# Nanobody mutations against a MoaD/ThiS family protein

The target is a MoaD/ThiS family protein from a Deltaproteobacteria bacterium.

Target sequence: MKICVKVKVFSQAIPDQVELELEEGSSIETLHSRLKERLSQEGTTPKLNFLANTGSLIILLNGMSIYSLSGWETIVREGDEVSFLPMVAGG

Starting nanobody, numbered sequentially along the chain: QVQLQESGGGLVQPGGSLRLSCAASGLTSGVNIMSWYRQAPGKERELVATTFLREPYRQYADSVKGRFTISRDNAKNTVSLQMNSLKPEDTAVYYCNLLNVTDYLLLSYWGQGTQVTVSS

The two are predicted to dock like this:
Amino acid sequence: MKICVKVKVFSQAIPDQVELELEEGSSIETLHSRLKERLSQEGTTPKLNFLANTGSLIILLNGMSIYSLSGWETIVREGDEVSFLPMVAGG
Amino acid sequence: QVQLQESGGGLVQPGGSLRLSCAASGLTSGVNIMSWYRQAPGKERELVATTFLREPYRQYADSVKGRFTISRDNAKNTVSLQMNSLKPEDTAVYYCNLLNVTDYLLLSYWGQGTQVTVSS
């Protein structure tokens, strides 16, 4: 069973948007890995560096911090929106 | 126009306490995330604590866990940092930061900073 999840990557002020297909029951951790895999095929190194620095990411599921949920093990569902934000503000 | 105003810094002895405040004005809708950062002389700015204005999530740097508490007053769009058991290593300029996130845009705002000095 496949689900479709909308992803926003705020490596810049205006986010890049990507739609990912995942298996039903996928976690944020799985989504993060699949996003990096997808973007590596596009030659998008700055976004990959942004995503690789996991200690500096804020991750929202439908506007809510994943740490208010189950963290990296939080399950995503069909039609969910996941946003990756920088924790270290660059000004 | 979003503006941030820090207050509450000062000189305190080791083991003492201070409470910092950051008042945000001009906030718009979206997800608003407020953080405290600090910068000691000769060091890079580092994250101290963060909170969301509309949910209970809080995060702390390892060096301050158990001593510092971030709290918020949603009616006044204010966050505070209660700093207990202060050490000389906590000496720094403390900065308030706001991240505002909408569907289309992420914006970052900084306060002017407030000095905290821990010295006997």

All structures and binding changes here are computational predictions, not experimental observations.

## E55L

Glu55, in the nanobody's CDR2, hydrogen bonds to the target's Ser68 and to the backbone of its Ser65. Swapping it for leucine is predicted to be strongly deleterious, and the complex can no longer be modelled reliably. A leucine side chain cannot hydrogen bond, so it probably leaves those polar target groups without a partner.

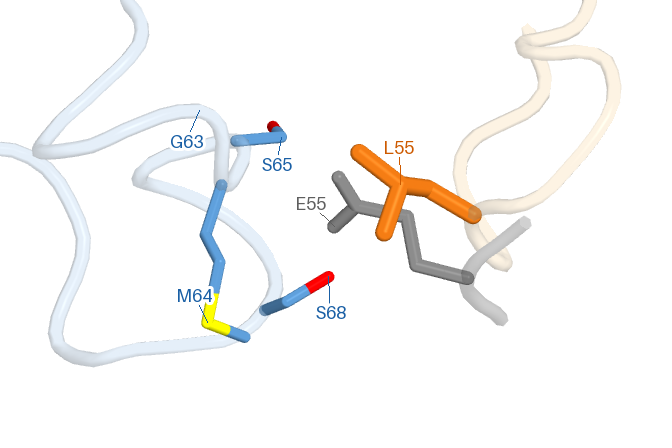
E55L beside target Gly63, Met64, Ser65 and Ser68, with the old side chain in gray, the new one in orange and target residues in blue. Here and below, any dashes link polar atoms that lie close in one sampled model; the text follows the consensus of the predictions, so the two can differ.

## F52A + L106K

Phe52 in CDR2 rests against target Leu60 and Ser65. Leu106 in CDR3 sits against target Phe10, Leu85 and Pro86 and shares a backbone hydrogen bond with Ala13. The double mutant is expected to be a much weaker binder, with no dependable binding geometry. Alanine removes a large ring and lysine brings charge to a greasy patch, so either could be responsible.

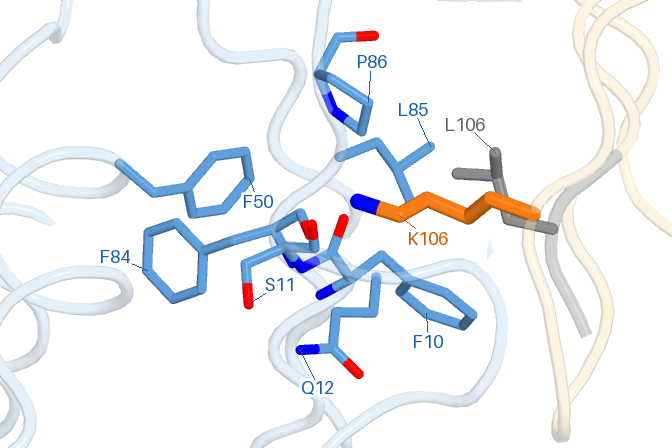
L106K, with the variant overlaid on the baseline pose, near target Phe10, Phe50, Phe84, Leu85 and Pro86.

## V31H

In CDR1, Val31 touches the target's Leu60 and Gly63. Histidine here is predicted to be harmful. It keeps the Gly63 contact but loses Leu60, which suggests that a compact aliphatic side chain fits against that leucine better than a flat ring does.

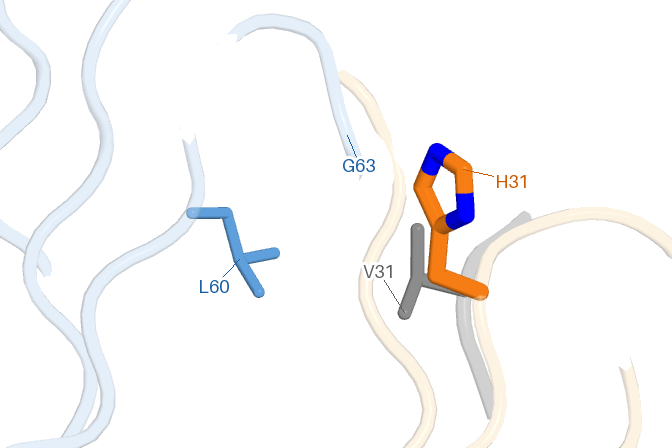
V31H next to target Leu60 and Gly63.

## E55Q + Y104V

Glu55 bonds to target Ser65 and Ser68, while Tyr104 in CDR3 only grazes target Ala13, Ile14 and Pro15. Together these mutations are predicted to be beneficial, and the design becomes the baseline.

Gln55 hydrogen bonds to the target backbone at Gly63 and Ser65 and lies against Met64. Val104 stays as peripheral as the tyrosine was, and the nanobody's Tyr37 gains contact with target Ala89. An amide can donate hydrogen bonds to backbone carbonyls, which a carboxylate cannot. That is a plausible explanation, but neither mutation is tested alone.

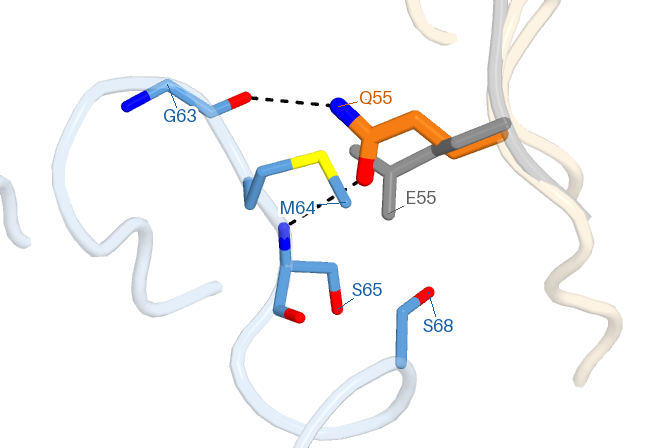
E55Q among target Gly63, Met64, Ser65 and Ser68.

## F52P

This design replaces only Phe52, the ring lying on target Leu60 and Ser65. The proline variant is expected to be a weaker binder than the baseline. Pro52 just brushes Ser65, and the nanobody's Tyr37 loses both its packing and its hydrogen bond with target Ala89. Proline probably covers too little of the hydrophobic surface, and it may also distort CDR2.

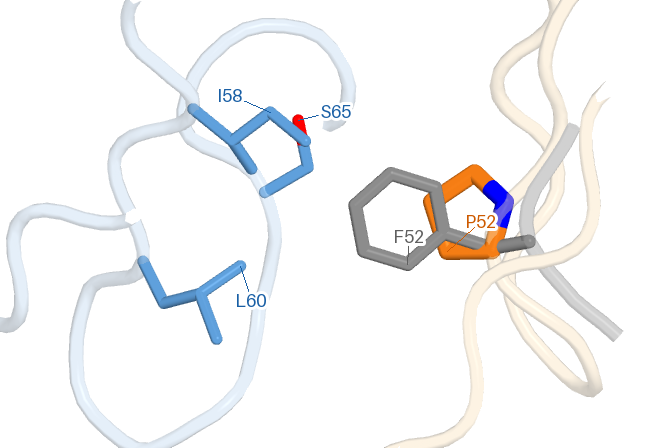
F52P facing target Ile58, Leu60 and Ser65.

## Q55V

The baseline's Gln55 reaches the backbone of target Gly63 and Ser65 and leans on Met64. Valine is predicted to be very harmful, leaving the nanobody's placement uncertain. Being short and nonpolar, it presumably can neither reach that backbone nor bond to it.

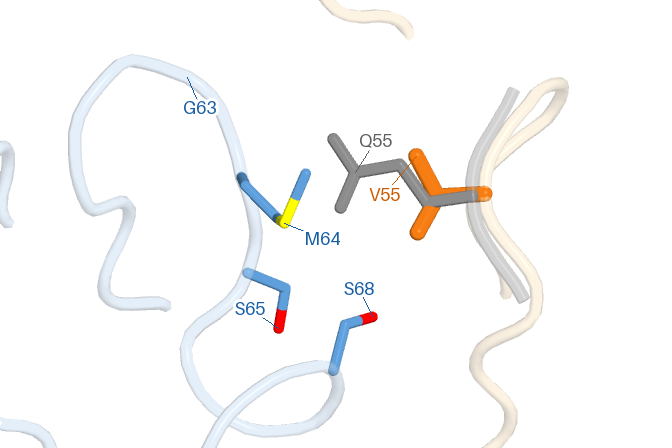
Q55V with target Gly63, Met64, Ser65 and Ser68.

## R58E

The nanobody's Arg58, in CDR2, has no consistent contact with the target. Reversing its charge is predicted to be helpful, so R58E joins the baseline.

Glu58 makes no lasting contact either. Nearby, Phe52 and Tyr57 both pick up the target's Ile58, while Tyr37 loses target Val88 and Leu106 loses target Leu85. These mixed changes do not clearly explain the gain, which may come indirectly from loop positioning or overall charge.

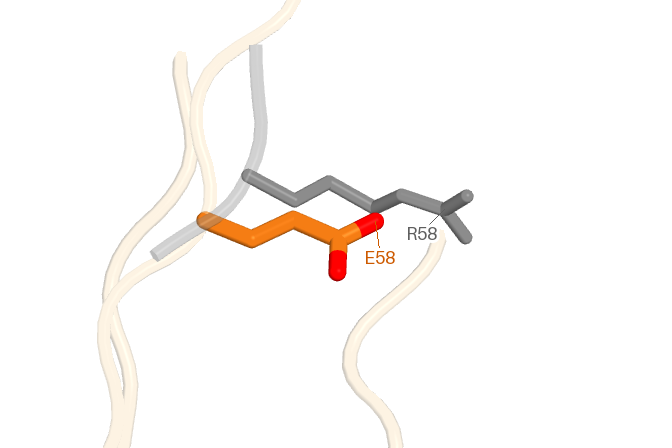
R58E, with no target residue close enough to be drawn.

## P56H

Pro56 in CDR2 makes only glancing contact with target Ser68. The change to histidine is predicted to be neutral, and proline stays. His56 lies against target Tyr67 and bonds through its backbone to Ser68, and the backbone of the nanobody's Glu58 gains a hydrogen bond to Tyr67. The added contacts bring no net benefit, perhaps because proline's rigidity is worth about as much.

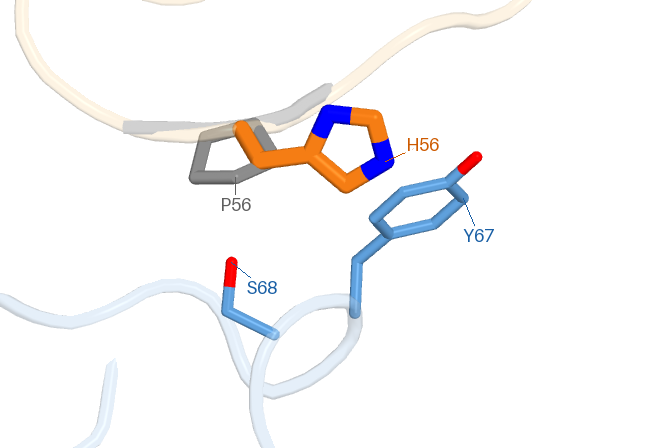
P56H beside target Tyr67 and Ser68.

## I33E

Ile33 in CDR1 meets the target's Ile58 in a purely hydrophobic contact. With glutamate there, the design is expected to be a far weaker binder, and no trustworthy pose emerges. The likely cost is burying a carboxylate against a side chain that offers nothing in place of water.

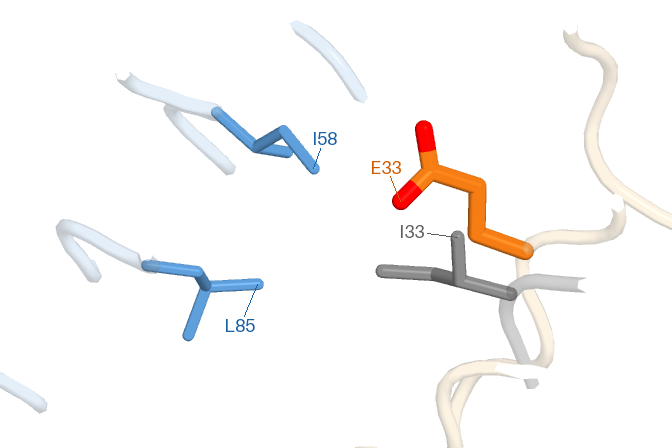
I33E near target Ile58 and Leu85.

## Q55F

Here phenylalanine replaces Gln55, the partner of the target's Gly63 to Ser65 loop. The mutation is predicted to be severely deleterious, and the modelled binding mode is unreliable. Leucine, valine and phenylalanine differ in size and shape but fare alike at this position, so the missing polar group is the likeliest common cause.

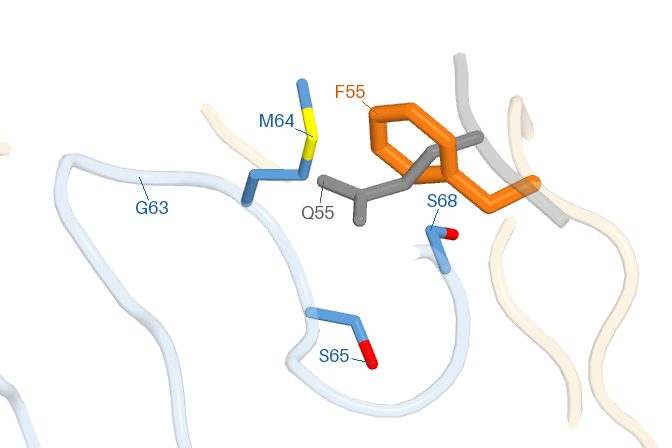
Q55F against target Gly63, Met64, Ser65 and Ser68.

## L105F

Leu105 in CDR3 rests on target Ala13. Phenylalanine is predicted to be harmless, though with no advantage, so the baseline keeps leucine. The ring skims target Phe10, Ala13 and Pro15 without settling on any of them. This looks like an edge position where extra bulk finds no pocket to fill.

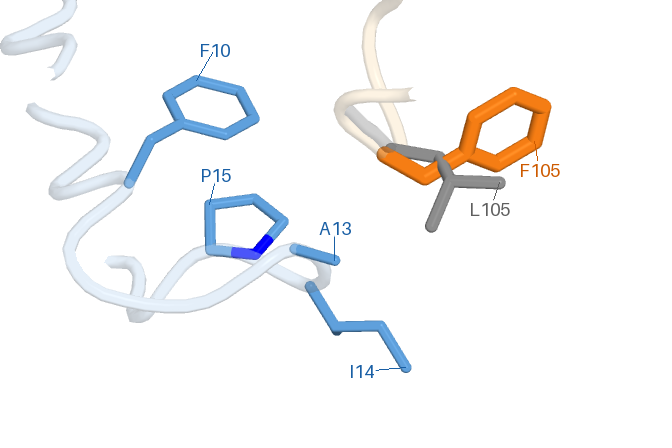
L105F near target Phe10, Ala13, Ile14 and Pro15.

## Y57M

Tyr57 in CDR2 contacts the target's Ile58 and Tyr67. Methionine is predicted to be highly deleterious.

Met57 keeps only Tyr67. The nanobody's Tyr37 also shifts, giving up target Ala89 for contact with Val88 and a hydrogen bond to the Met87 backbone, while Leu106 regains target Leu85. A flexible chain may be a poor substitute for a rigid ring against Tyr67, although the contacts alone do not account for so large a drop.

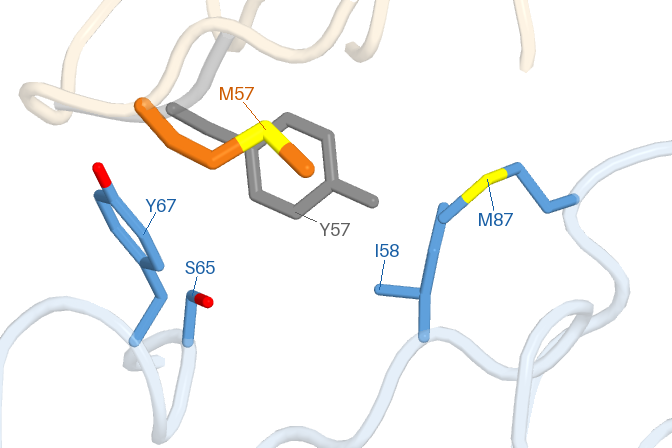
Y57M among target Ile58, Ser65, Tyr67 and Met87.

## Y57F + V104I

Tyr57 again starts out against target Ile58 and Tyr67, and Val104 lightly touches target Lys8, Ala13, Ile14 and Pro15. This pair is predicted to be neutral and is not carried forward.

Phe57 holds on to Tyr67 alone, and Ile104 remains marginal. Since methionine also lost Ile58 and fared much worse, the aromatic ring seems to matter more than that contact or the hydroxyl, provided V104I is not masking a loss.

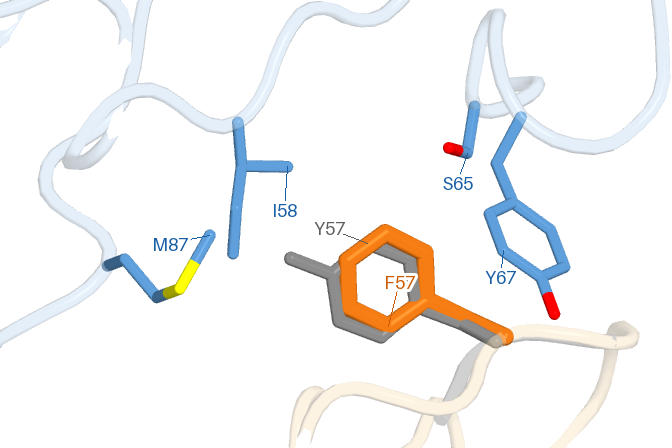
Y57F with target Ile58, Ser65, Tyr67 and Met87.

## L106G

In the current baseline, Leu106 nestles against target Phe10 and Pro86, with its backbone bonded to that of Ala13. Glycine is predicted to be very harmful, and the complex has no well-defined arrangement. It could in principle keep the backbone bond, so the loss probably reflects the missing hydrophobic side chain, a floppier CDR3, or both.

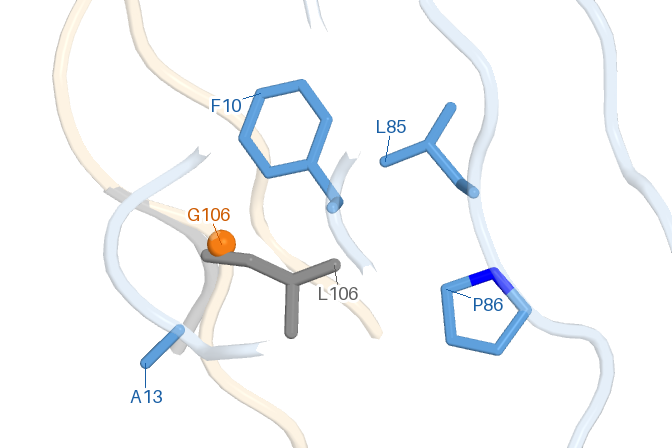
L106G beside target Phe10, Ala13, Leu85 and Pro86.

## L99R

Leu99, near the start of CDR3, contacts target Ala89. The arginine variant is expected to be a stronger binder and becomes the new baseline.

Arg99 retains Ala89 and adds hydrogen bonds to the target backbone at Pro86 and Met87. The nanobody's Tyr37 recovers target Val88, and Leu106 recovers Leu85. Arginine likely suits this spot because its aliphatic stem preserves the packing while its guanidinium group reaches exposed carbonyls in the target's tail.

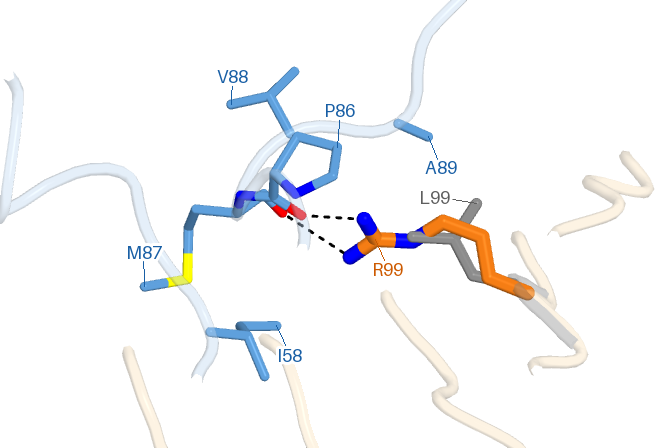
L99R near target Ile58 and the stretch from Pro86 to Ala89.

## F52K + V104I

Phe52 now spans target Ile58, Leu60 and Ser65, while Val104 sits loosely by target Lys8 and Ala13 to Pro15. The combination is predicted to be strongly deleterious, with no credible docked structure. A lysine charge on that largely hydrophobic surface is the more likely cause, given that V104I appeared earlier in a neutral design, but this pair does not separate the two.

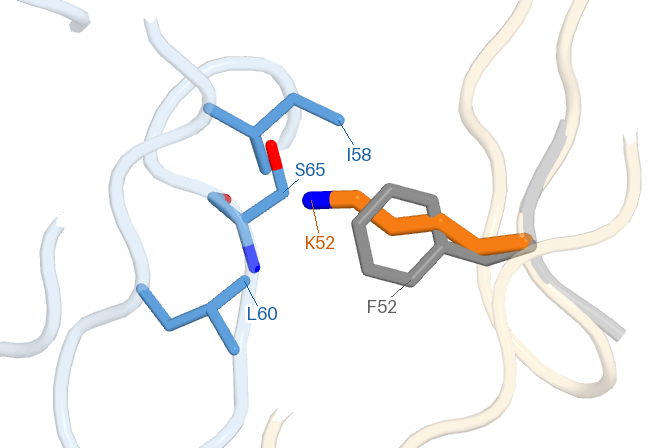
F52K, with the variant superimposed on the baseline pose, near target Ile58, Leu60 and Ser65.

## V31Y

Val31 still touches target Leu60 and Gly63. With tyrosine in its place, the design is expected to be a weaker binder, so valine stays. Like histidine, Tyr31 keeps Gly63 and loses Leu60, and the nanobody's Leu106 also slips off target Leu85. Both rings seem too bulky or too flat to sit where valine does.

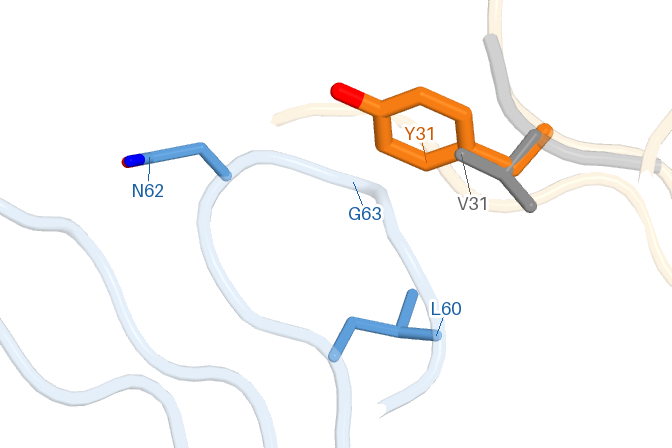
V31Y near target Leu60, Asn62 and Gly63.

## The best design and what the target favors

The best design carries E55Q + R58E + L99R + Y104V. It is expected to be a much stronger binder than the starting nanobody, and its interface is modelled with confidence.

Final sequence: QVQLQESGGGLVQPGGSLRLSCAASGLTSGVNIMSWYRQAPGKERELVATTFLRQPYEQYADSVKGRFTISRDNAKNTVSLQMNSLKPEDTAVYYCNLRNVTDVLLLSYWGQGTQVTVSS

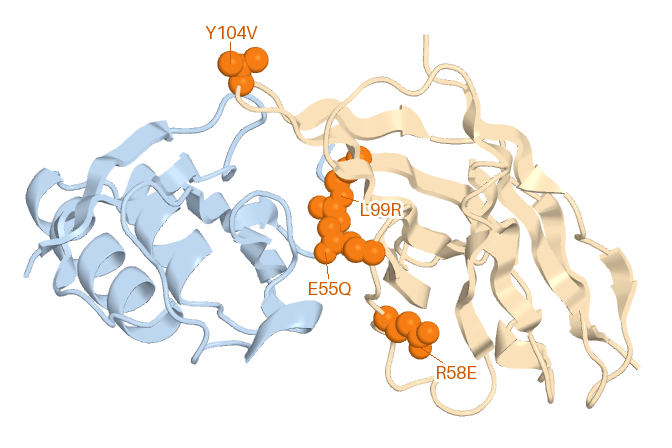
The final complex, with the target in pale blue, the nanobody in pale orange and the side chains that differ from the start as orange spheres.

The predictions favor hydrophobic side chains over the target's nonpolar patches. On the nanobody, that means a compact Val31 against target Leu60, Ile33 against target Ile58, and Phe52 spanning both. An aromatic ring at position 57 suits target Tyr67, and Leu106 covers target Phe10 and Leu85 alongside Val101.

Where the target exposes backbone, the predictions favor long polar side chains: Gln55 for the Gly63 to Ser65 loop, and Arg99 for Pro86 and Met87. Glutamate is preferred to arginine at nanobody position 58, for reasons the contacts leave unclear, while positions 56, 104 and 105 appear more forgiving. The framework's Tyr37, Leu47 and Trp110 hold the target's tail, and the nanobody's Asp103 forms a salt bridge with target Lys8, but none of these is mutated, so their importance is untested.

The changes to avoid, as modelled, are nonpolar residues at nanobody position 55, rings at 31, glutamate at 33, methionine at 57, and loss of the large hydrophobic side chains at 52 or 106. Lysine at either of those last two positions is also suspect, though it appears only in double mutants.